# Shaping a nanobody against S-adenosylmethionine decarboxylase proenzyme

A tyrosine, with its broad ring and polar tip, sits among charged and hydrophobic side chains on a mostly helical face of our target, bacterial S-adenosylmethionine decarboxylase proenzyme.

Target sequence: MGKTQKNVGRHIVADLWGCNSEYLDDVSIVQEFMNNAARAANATVLNSVFHTFLPHGVSGAVIIAESHLAIHTWSELCLASIDIYTCGDKADPWKAFNYLKDAFQSKKHTVTELKRGIFEADENFDLQKNYKEQISG

Starting nanobody: QLQLVESGGGLVQAGGSMRLSCAASRNIGLFTMGWHRQAPGKQRELVAKILASVPDYADSVKGRFTISRDNTKNTVYLQMNSLKVEDTAVYYCAAYDYADNKDYWGQGTQVTVSS

Predicted complex (target, then binder):
């Protein structure tokens, strides 16, 4: 049998607790840390957008060639909820997670990795090159 | 695999200023960079650290010392103003690499503050 289960991407969903609340309320710091986390994952940053809420909180996303990172902060709870979704073999979402955990000075966290886009393919299938050309075959 | 070389230390009178430099052998943009010091007979202590553009200081140096970095030169600086005799120590540059979970240390540079 030449078929095996493949996945398009890896998606880390995490809550960082006990973070530095001043950092979580500062959109410039959150943006800088999120962009750097993407780079730590060996991802290619394309664009990012961040928004400050009243009275507290920052929400934002970083668009990468490999998918995205997202965050929402509750500075009053010292909490950052993050998503790190990467595709391909180049990017490692755990490096972005470790960067953000340390950058926000998180004291504890919950974290789960989800496999995304699960499908069956031939063992030699190369998603990046053969996806469209895995032709009805 | 990362080498750190400190410079800029020496003798200075109390109340004076001094700037330390730490040259890194490769890109440090994603590292937490820091300065530690060890006075004679004392344990090494953190003086300042910087992650990206966000600095953090020991209470004993707040308002007197400034850490900064120039990623284009792979260099970290410690500007020390209003120096006190108790600032006398060997100052070490340090780096933390989250990818390798490793600390890197320089050989240190002596700072001596005379009254």
């Amino acid at each position: 049998m030449g078929k095996t289960q493949k996945n398009v991407g890896r998606h880390i969903v995490a809550d960082l607790w006990g973070c530095n609340s001043e950092y979580l309320d500062d959109v410039s710091i959150v943006q800088e840390f999120m962009n750097n986390a993407a780079r730590a994952a060996n991802a290619t940053v394309l664009n990012s957008v961040f928004h400050t809420f009243l009275p507290h909180g920052v929400s934002g996303a970083v668009i990468i060639a490999e998918s995205h990172l997202a965050i929402h902060t509750w500075s009053e709870l010292c909490l950052a909820s993050i998503d790190i979704y990467t595709c391909g073999d180049k990017a490692d979402p755990w490096k972005a997670f470790n960067y953000l955990k340390d950058a926000f000075q998180s004291k504890k966290h919950t974290v789960t990795e989800l496999k995304r886009g699960i499908f069956e393919a031939d063992e030699n299938f190369d998603l990046q090159k053969n996806y469209k050309e895995q032709i009805s075959g | 695999q990362l080498q750190l070389v400190e410079s800029g230390g020496g003798l200075v009178q109390a109340g004076g200023s001094m700037r330390l430099s730490c040259a890194a052998s490769r890109n440090i943009g994603l590292f937490t960079m820091g300065w530690h010091r060890q006075a004679p007979g004392k344990q090494r202590e953190l003086v300042a650290k910087i992650l990206a553009s966000v600095p953090d200081y020991a209470d004993s140096v707040k308002g007197r010392f400034t850490i900064s970095r120039d990623n284009t030169k792979n260099t970290v600086y410690l500007q020390m103003n209003s120096l006190k005799v108790e600032d006398t120590a060997v100052y070490y540059c340090a780096a933390y690499d989250y990818a390798d979970n490793k600390d890197y240390w320089g050989q240190g540079t002596q700072v001596t503050v005379s009254s």

All structures and binding outcomes here are computed, with no affinity measurements behind them. Numbering runs sequentially along each chain, not by an antibody scheme. Each variant is built on, and compared with, the best design so far, called the template.

## p.Ser53Gly

Does this swap make a better, worse or equivalent binder?

Prediction: A far worse binder.

In the template, CDR2 Ser53 hydrogen-bonds to target Glu32 through both backbone and side chain. The variant cannot be placed reliably on the target, plausibly because glycine removes the hydroxyl and loosens the loop.

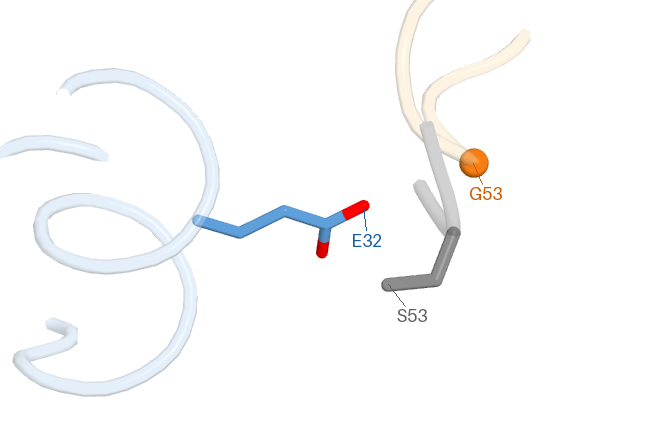
The p.Ser53Gly swap beside target Glu32, with the old side chain gray, the new orange and target residues blue. Throughout, dashed lines are the polar contacts of just the one model drawn; a bond that most other predictions lack is treated as absent in the text.

## p.Tyr98Val

Is binding increased, decreased or unchanged?

Prediction: Increased. This variant becomes the template.

CDR3 Tyr98 lies against target Tyr99 and Asp102, whereas valine meets target Asn98 and Asp102. A compact side chain may fit more easily in this version of the loop.

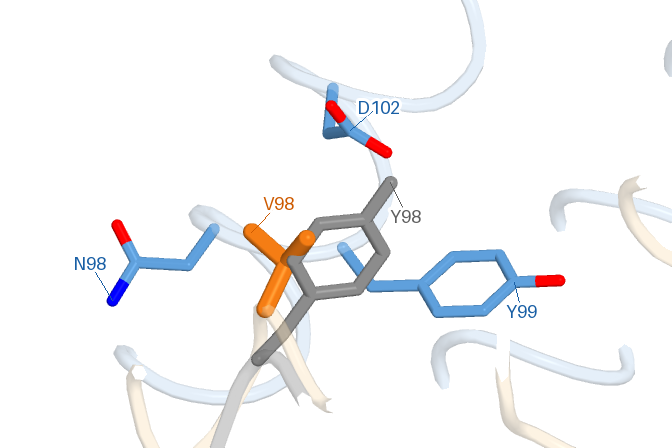
The p.Tyr98Val swap with target Asn98, Tyr99 and Asp102.

## p.Leu51Ile

Does this give the target a stronger partner than the template?

Prediction: Yes, a stronger partner, and the swap is carried forward.

Like leucine, isoleucine at this CDR2 position touches target Phe33 and Ala103, but it trades target Tyr99 for Gln105. Binder Val98 meanwhile shifts from target Asn98 to Tyr99. Branching nearer the backbone may suit this hydrophobic patch.

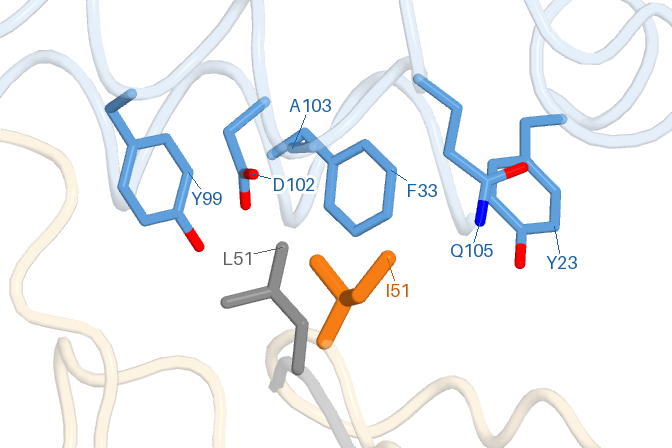
The p.Leu51Ile swap with target Phe33, Tyr99, Ala103 and Gln105.

## p.Ala52Gly + p.Val54Ala + p.Val98Tyr + p.Asn101Asp

Is this binder better, worse or equivalent?

Prediction: Worse, so the template stays.

In CDR2, Gly52 only grazes the target where alanine rested on its Glu32 and Phe33, and Ala54 loses target Ile29. In CDR3, Tyr98 gains a hydrogen bond to target Asp102, but Ala99 and Asp100 release target Lys95. Binder position 101 has no lasting contact either way. The losses may outweigh the gain, though no swap is isolated.

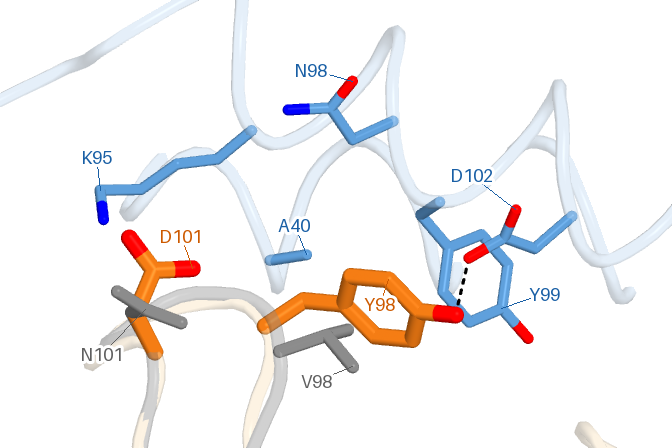
The p.Val98Tyr + p.Asn101Asp swaps near target Lys95, Asn98, Tyr99 and Asp102, with the old binder overlaid on the new pose.

## p.Leu30Asp + p.Lys49Thr + p.Ala52Arg + p.Val98His

Do these swaps increase binding, decrease it or leave it unchanged?

Prediction: Greatly decreased.

Binder Leu30, Ala52 and Val98 all pack against the target in the template, while Lys49 just brushes target Gln105. No credible complex emerges for the variant, perhaps because three nonpolar contacts turn charged or polar at once.

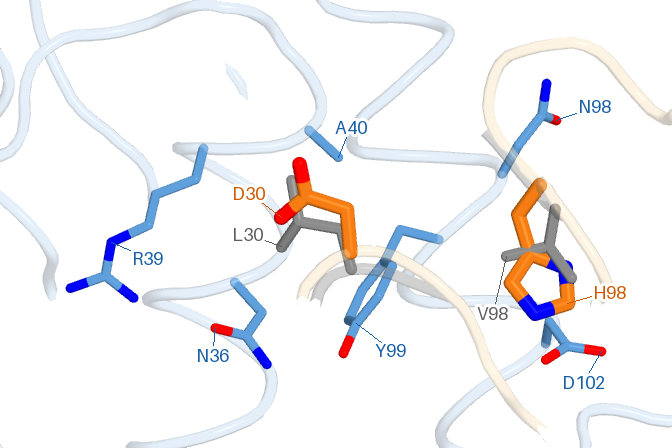
The p.Val98His + p.Leu30Asp swaps overlaid on the earlier pose, near target Asn36, Arg39, Tyr99 and Asp102.

## p.Thr32Ser

Does the target gain a stronger partner?

Prediction: No, a weaker one.

Both side chains at this CDR1 position only skim target Asp102, and binder Lys49 even gains a salt bridge to that aspartate. The contacts do not explain the decline.

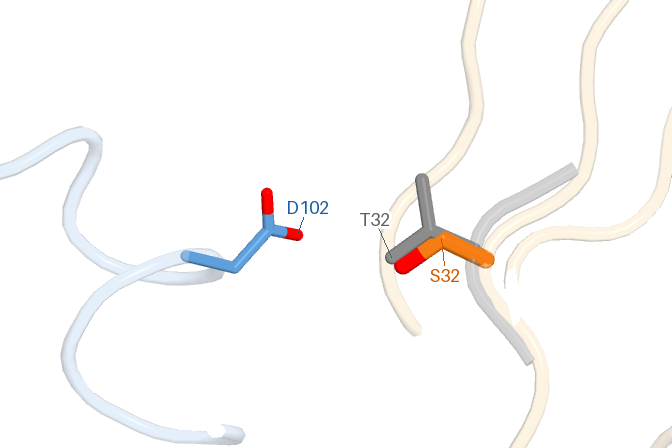
The p.Thr32Ser swap beside target Asp102.

## p.Leu30Ile + p.Ala52Tyr + p.Ser53Lys + p.Asp56Glu

How does this binder rate: better, worse or equivalent?

Prediction: Far worse.

The template's Ser53 and Asp56 hydrogen-bond to target Glu32 and Gln105, respectively. The variant has no dependable placement. Bulky residues at binder positions 52 and 53 could crowd the target helix, but the four effects cannot be separated.

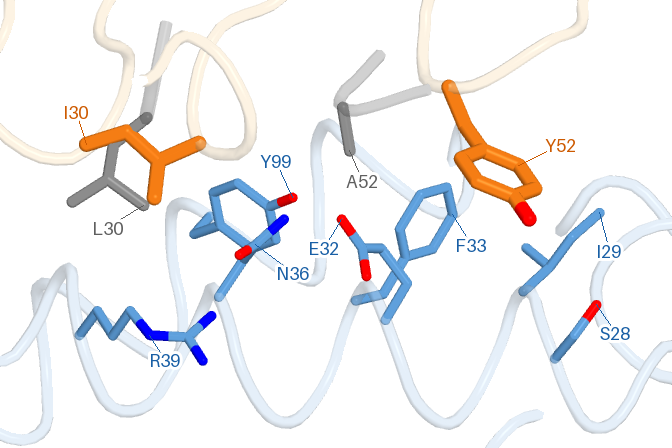
The p.Ala52Tyr + p.Leu30Ile swaps with target Glu32, Phe33, Asn36 and Arg39.

## p.Ala52Gly + p.Val54Gln + p.Asp100Glu + p.Lys102Arg

Does binding rise, fall or hold?

Prediction: It falls sharply.

The swaps alter CDR2 packing around target Phe33 and the CDR3 salt bridge to target Lys95, while binder Lys102 has no stable contact to lose. The variant's position is too uncertain to show which change matters.

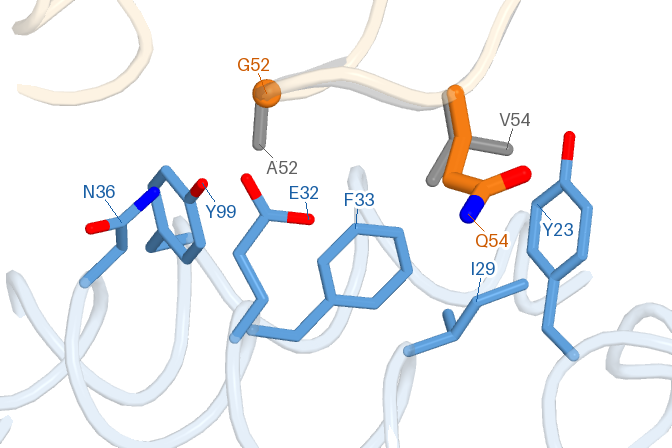
The p.Val54Gln + p.Ala52Gly swaps overlaid on the earlier pose, near target Tyr23, Ile29, Glu32 and Phe33.

## p.Asp100Pro

Is this a stronger partner than the template?

Prediction: No, a much weaker one.

CDR3 Asp100 forms a salt bridge with target Lys95, whereas proline makes no lasting contact. The cost may come from the lost charge, from proline's constraint on the backbone, or from both.

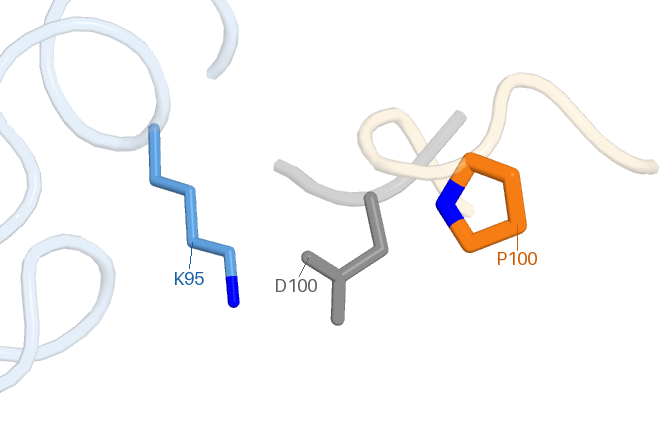
The p.Asp100Pro swap beside target Lys95.

## p.Leu30Ala

Better binder, worse binder or equivalent?

Prediction: A far worse binder.

CDR1 Leu30 rests against target Asn36 and Arg39, and alanine holds neither. A lone methyl group is probably too short to reach this helix.

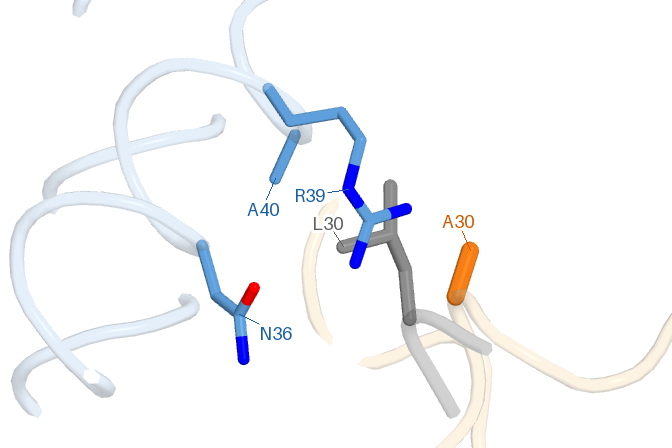
The p.Leu30Ala swap with target Asn36, Arg39 and Ala40.

## p.Leu30Met

Would you class binding as increased, decreased or unchanged?

Prediction: Decreased.

Methionine keeps leucine's contacts with target Asn36 and Arg39 and adds Ala40. Reach alone seems insufficient, as a flexible, unbranched chain may cost more to hold in place.

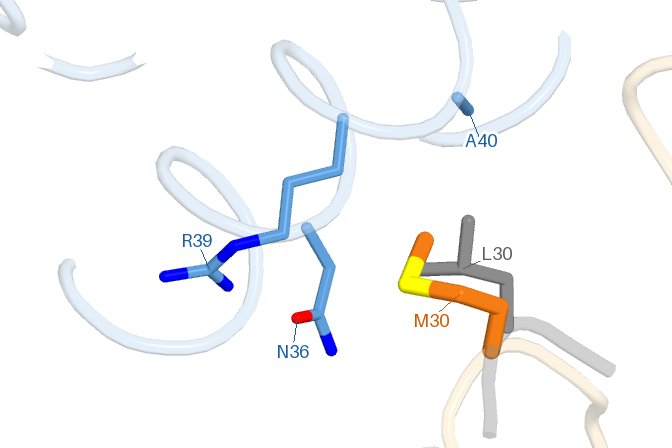
The p.Leu30Met swap with target Asn36, Arg39 and Ala40.

## p.Leu30Met + p.Thr32Tyr + p.Ile51Met + p.Val98Phe

Do these swaps give the target a stronger partner?

Prediction: No, a far weaker one.

All three binder loops change, including Ile51 against target Phe33 and Val98 against target Tyr99, and no convincing complex results. Met30 is already unfavorable alone, and two added rings may bring crowding.

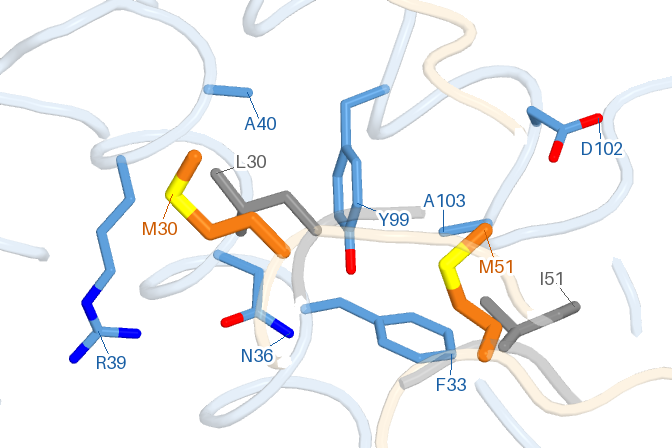
The p.Ile51Met + p.Leu30Met swaps with target Phe33, Asn36, Arg39 and Ala103.

## p.Thr32Ile + p.Ile51Leu + p.Ala52Lys + p.Ser53Arg

Is the result a better, worse or equivalent binder?

Prediction: Much worse.

Binder Ala52 and Ser53 sit against target Glu32, so positive charges there might look attractive. Yet the variant finds no reliable fit. Long side chains may lack room, although the other two swaps could also contribute.

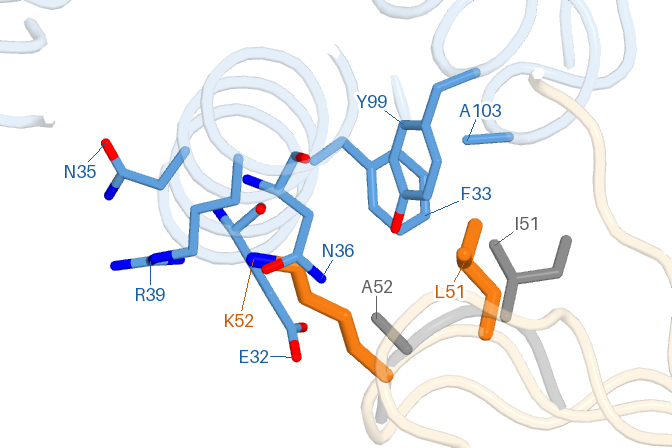
The p.Ile51Leu + p.Ala52Lys swaps overlaid on the earlier pose, near target Glu32, Phe33, Asn36 and Tyr99.

## p.Asp56Ile

Is binding increased, decreased or unchanged?

Prediction: Essentially unchanged. The template keeps aspartate.

CDR2 Asp56 hydrogen-bonds to target Gln105, while isoleucine only brushes target Tyr23 and Gln105. That bond seems to add little, perhaps because water competes for it.

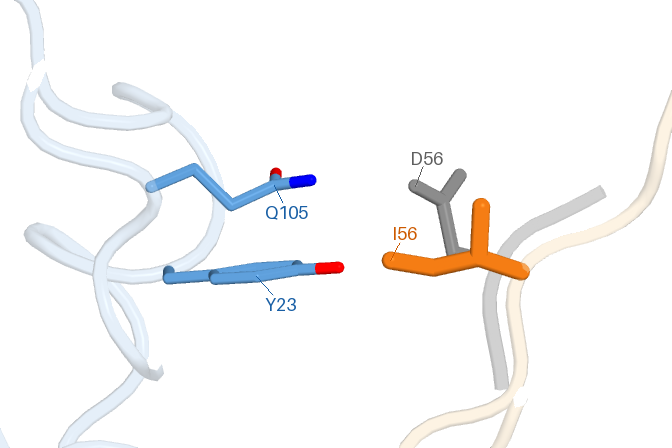
The p.Asp56Ile swap with target Tyr23 and Gln105.

## p.Thr32Val

Does this swap offer the target a stronger partner?

Prediction: No, a much weaker one.

Valine, like threonine, hardly reaches target Asp102, so the contacts offer no explanation. Since serine also falls short, threonine's hydroxyl and methyl may both help shape the binder.

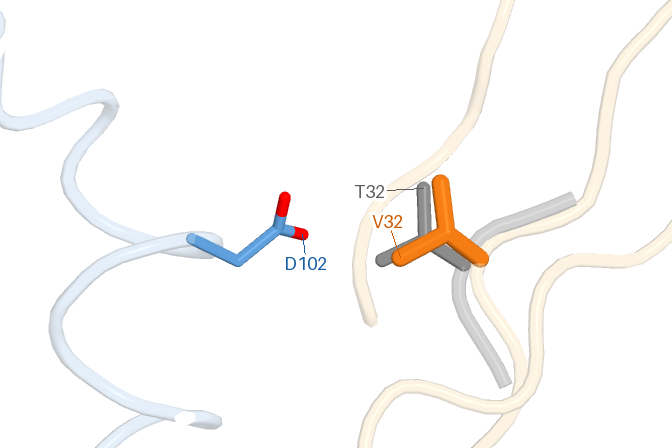
The p.Thr32Val swap beside target Asp102.

## p.Phe31Met + p.Val54Gln + p.Tyr96Arg + p.Val98Tyr

Is this binder better, worse or equivalent?

Prediction: Better. All four swaps enter the template.

In CDR3, Arg96 forms a salt bridge with target Asp102 where tyrosine had no stable contact. Tyr98 hydrogen-bonds to the same aspartate and lies against target Asn98 and Tyr99. Binder Gln54 keeps valine's contacts with target Tyr23, Ile29 and Phe33, while CDR1 position 31 stays off the interface.

Elsewhere, binder Ala99 trades packing for a backbone hydrogen bond to target Lys95, Ile51 moves from target Phe33 to Tyr99, and Ser53 loses its backbone bond to target Glu32. Pairing with Arg96 might explain why Tyr98 works here after losing to valine earlier, but no single swap can take the credit.

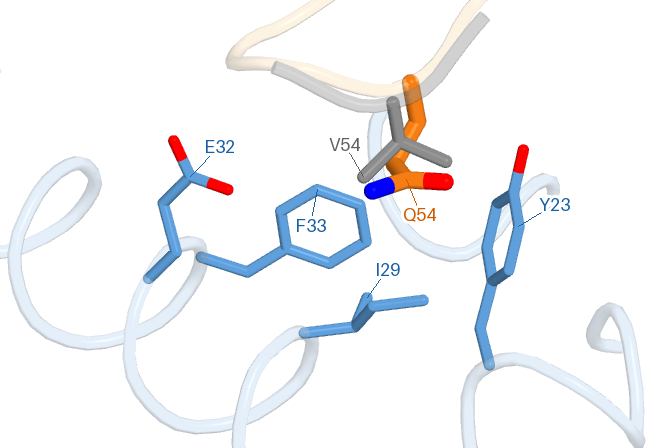
The p.Val54Gln swap with target Tyr23, Ile29, Glu32 and Phe33.

## p.Leu30Phe + p.Ser53Pro + p.Tyr98Met + p.Asn101Phe

Does binding increase, decrease or stay the same?

Prediction: It decreases greatly.

Replacing binder Ser53 and Tyr98 removes the hydroxyls available to target Glu32 and Asp102, while binder positions 30 and 101 gain bulk. Any of these changes could explain why no trustworthy placement emerges.

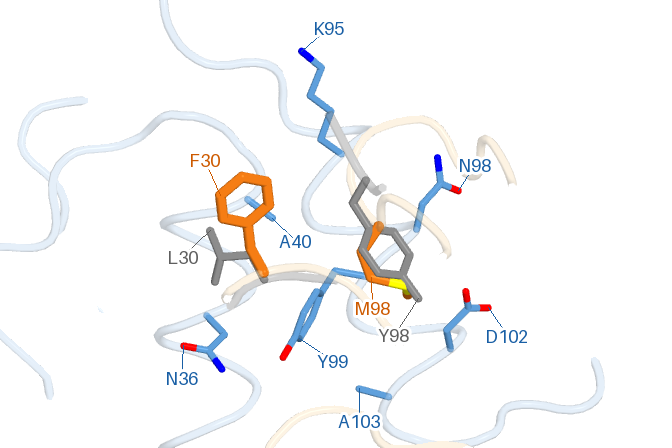
The p.Leu30Phe + p.Tyr98Met swaps overlaid on the earlier pose, near target Asn36, Asn98, Tyr99 and Asp102.

## p.Leu30Trp + p.Ile51Leu + p.Ser53Gly + p.Asn101Asp

Is this a stronger partner than the template?

Prediction: No, a far weaker one.

Binder Trp30 adds contacts with target Ala40 and Tyr99, Leu51 trades target Ala103 for Asp102, and Asp101 grazes target Lys95. However, binder positions 52 and 53 release target Glu32, and Gln54 loses target Ile29 and Phe33. The extra CDR1 packing apparently cannot offset the loosened CDR2.

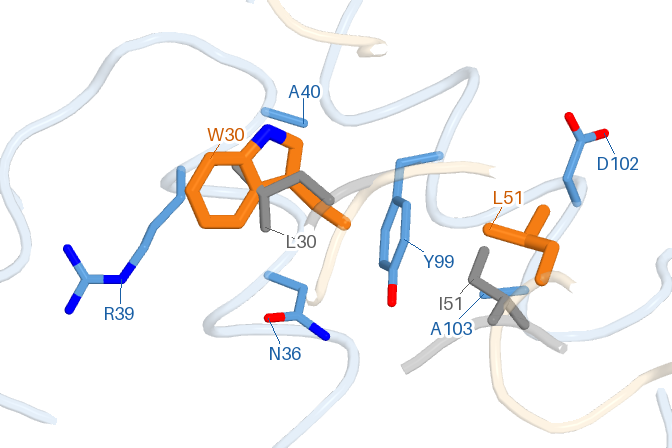
The p.Leu30Trp + p.Ile51Leu swaps with target Asn36, Arg39, Ala40, Tyr99, Asp102 and Ala103.

## The best design: p.Phe31Met + p.Leu51Ile + p.Val54Gln + p.Tyr96Arg

Final sequence: QLQLVESGGGLVQAGGSMRLSCAASRNIGLMTMGWHRQAPGKQRELVAKIIASQPDYADSVKGRFTISRDNTKNTVYLQMNSLKVEDTAVYYCAARDYADNKDYWGQGTQVTVSS

This nanobody is predicted to bind far better than the starting one, with a confidently modelled interface. Its position 98 has returned to tyrosine.

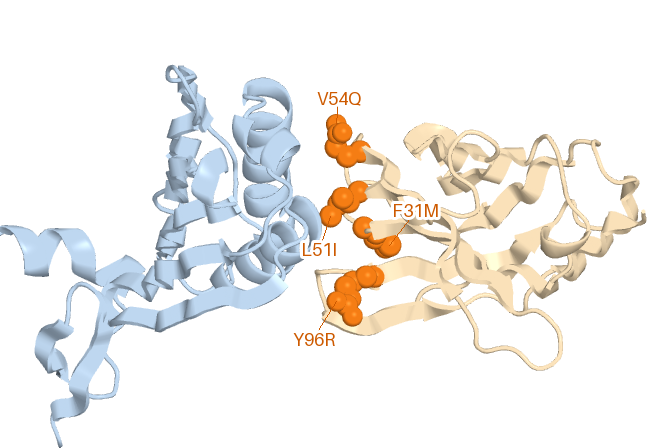
The whole final complex, with the target pale blue, the binder pale orange and side chains that differ from the start as orange spheres.

## What this target wants

In CDR1, the predictions favor Leu30 against target Asn36 and Arg39, and Thr32 despite its faint contact. In CDR2, they favor Ile51 by target Tyr99 and Ala103, with small Ala52 and hydroxyl-bearing Ser53 at target Glu32. Valine or glutamine at binder position 54 covers target Tyr23, Ile29 and Phe33, and position 56 tolerates isoleucine.

In CDR3, they favor Arg96 and Tyr98 together at target Asp102, with the backbone of Ala99 bonding to target Lys95. They disfavor alanine or methionine at binder position 30, serine or valine at 32, glycine at 53 and proline at 100. Bulky residues at 52 and 53 also look risky, though that evidence comes only from combined swaps.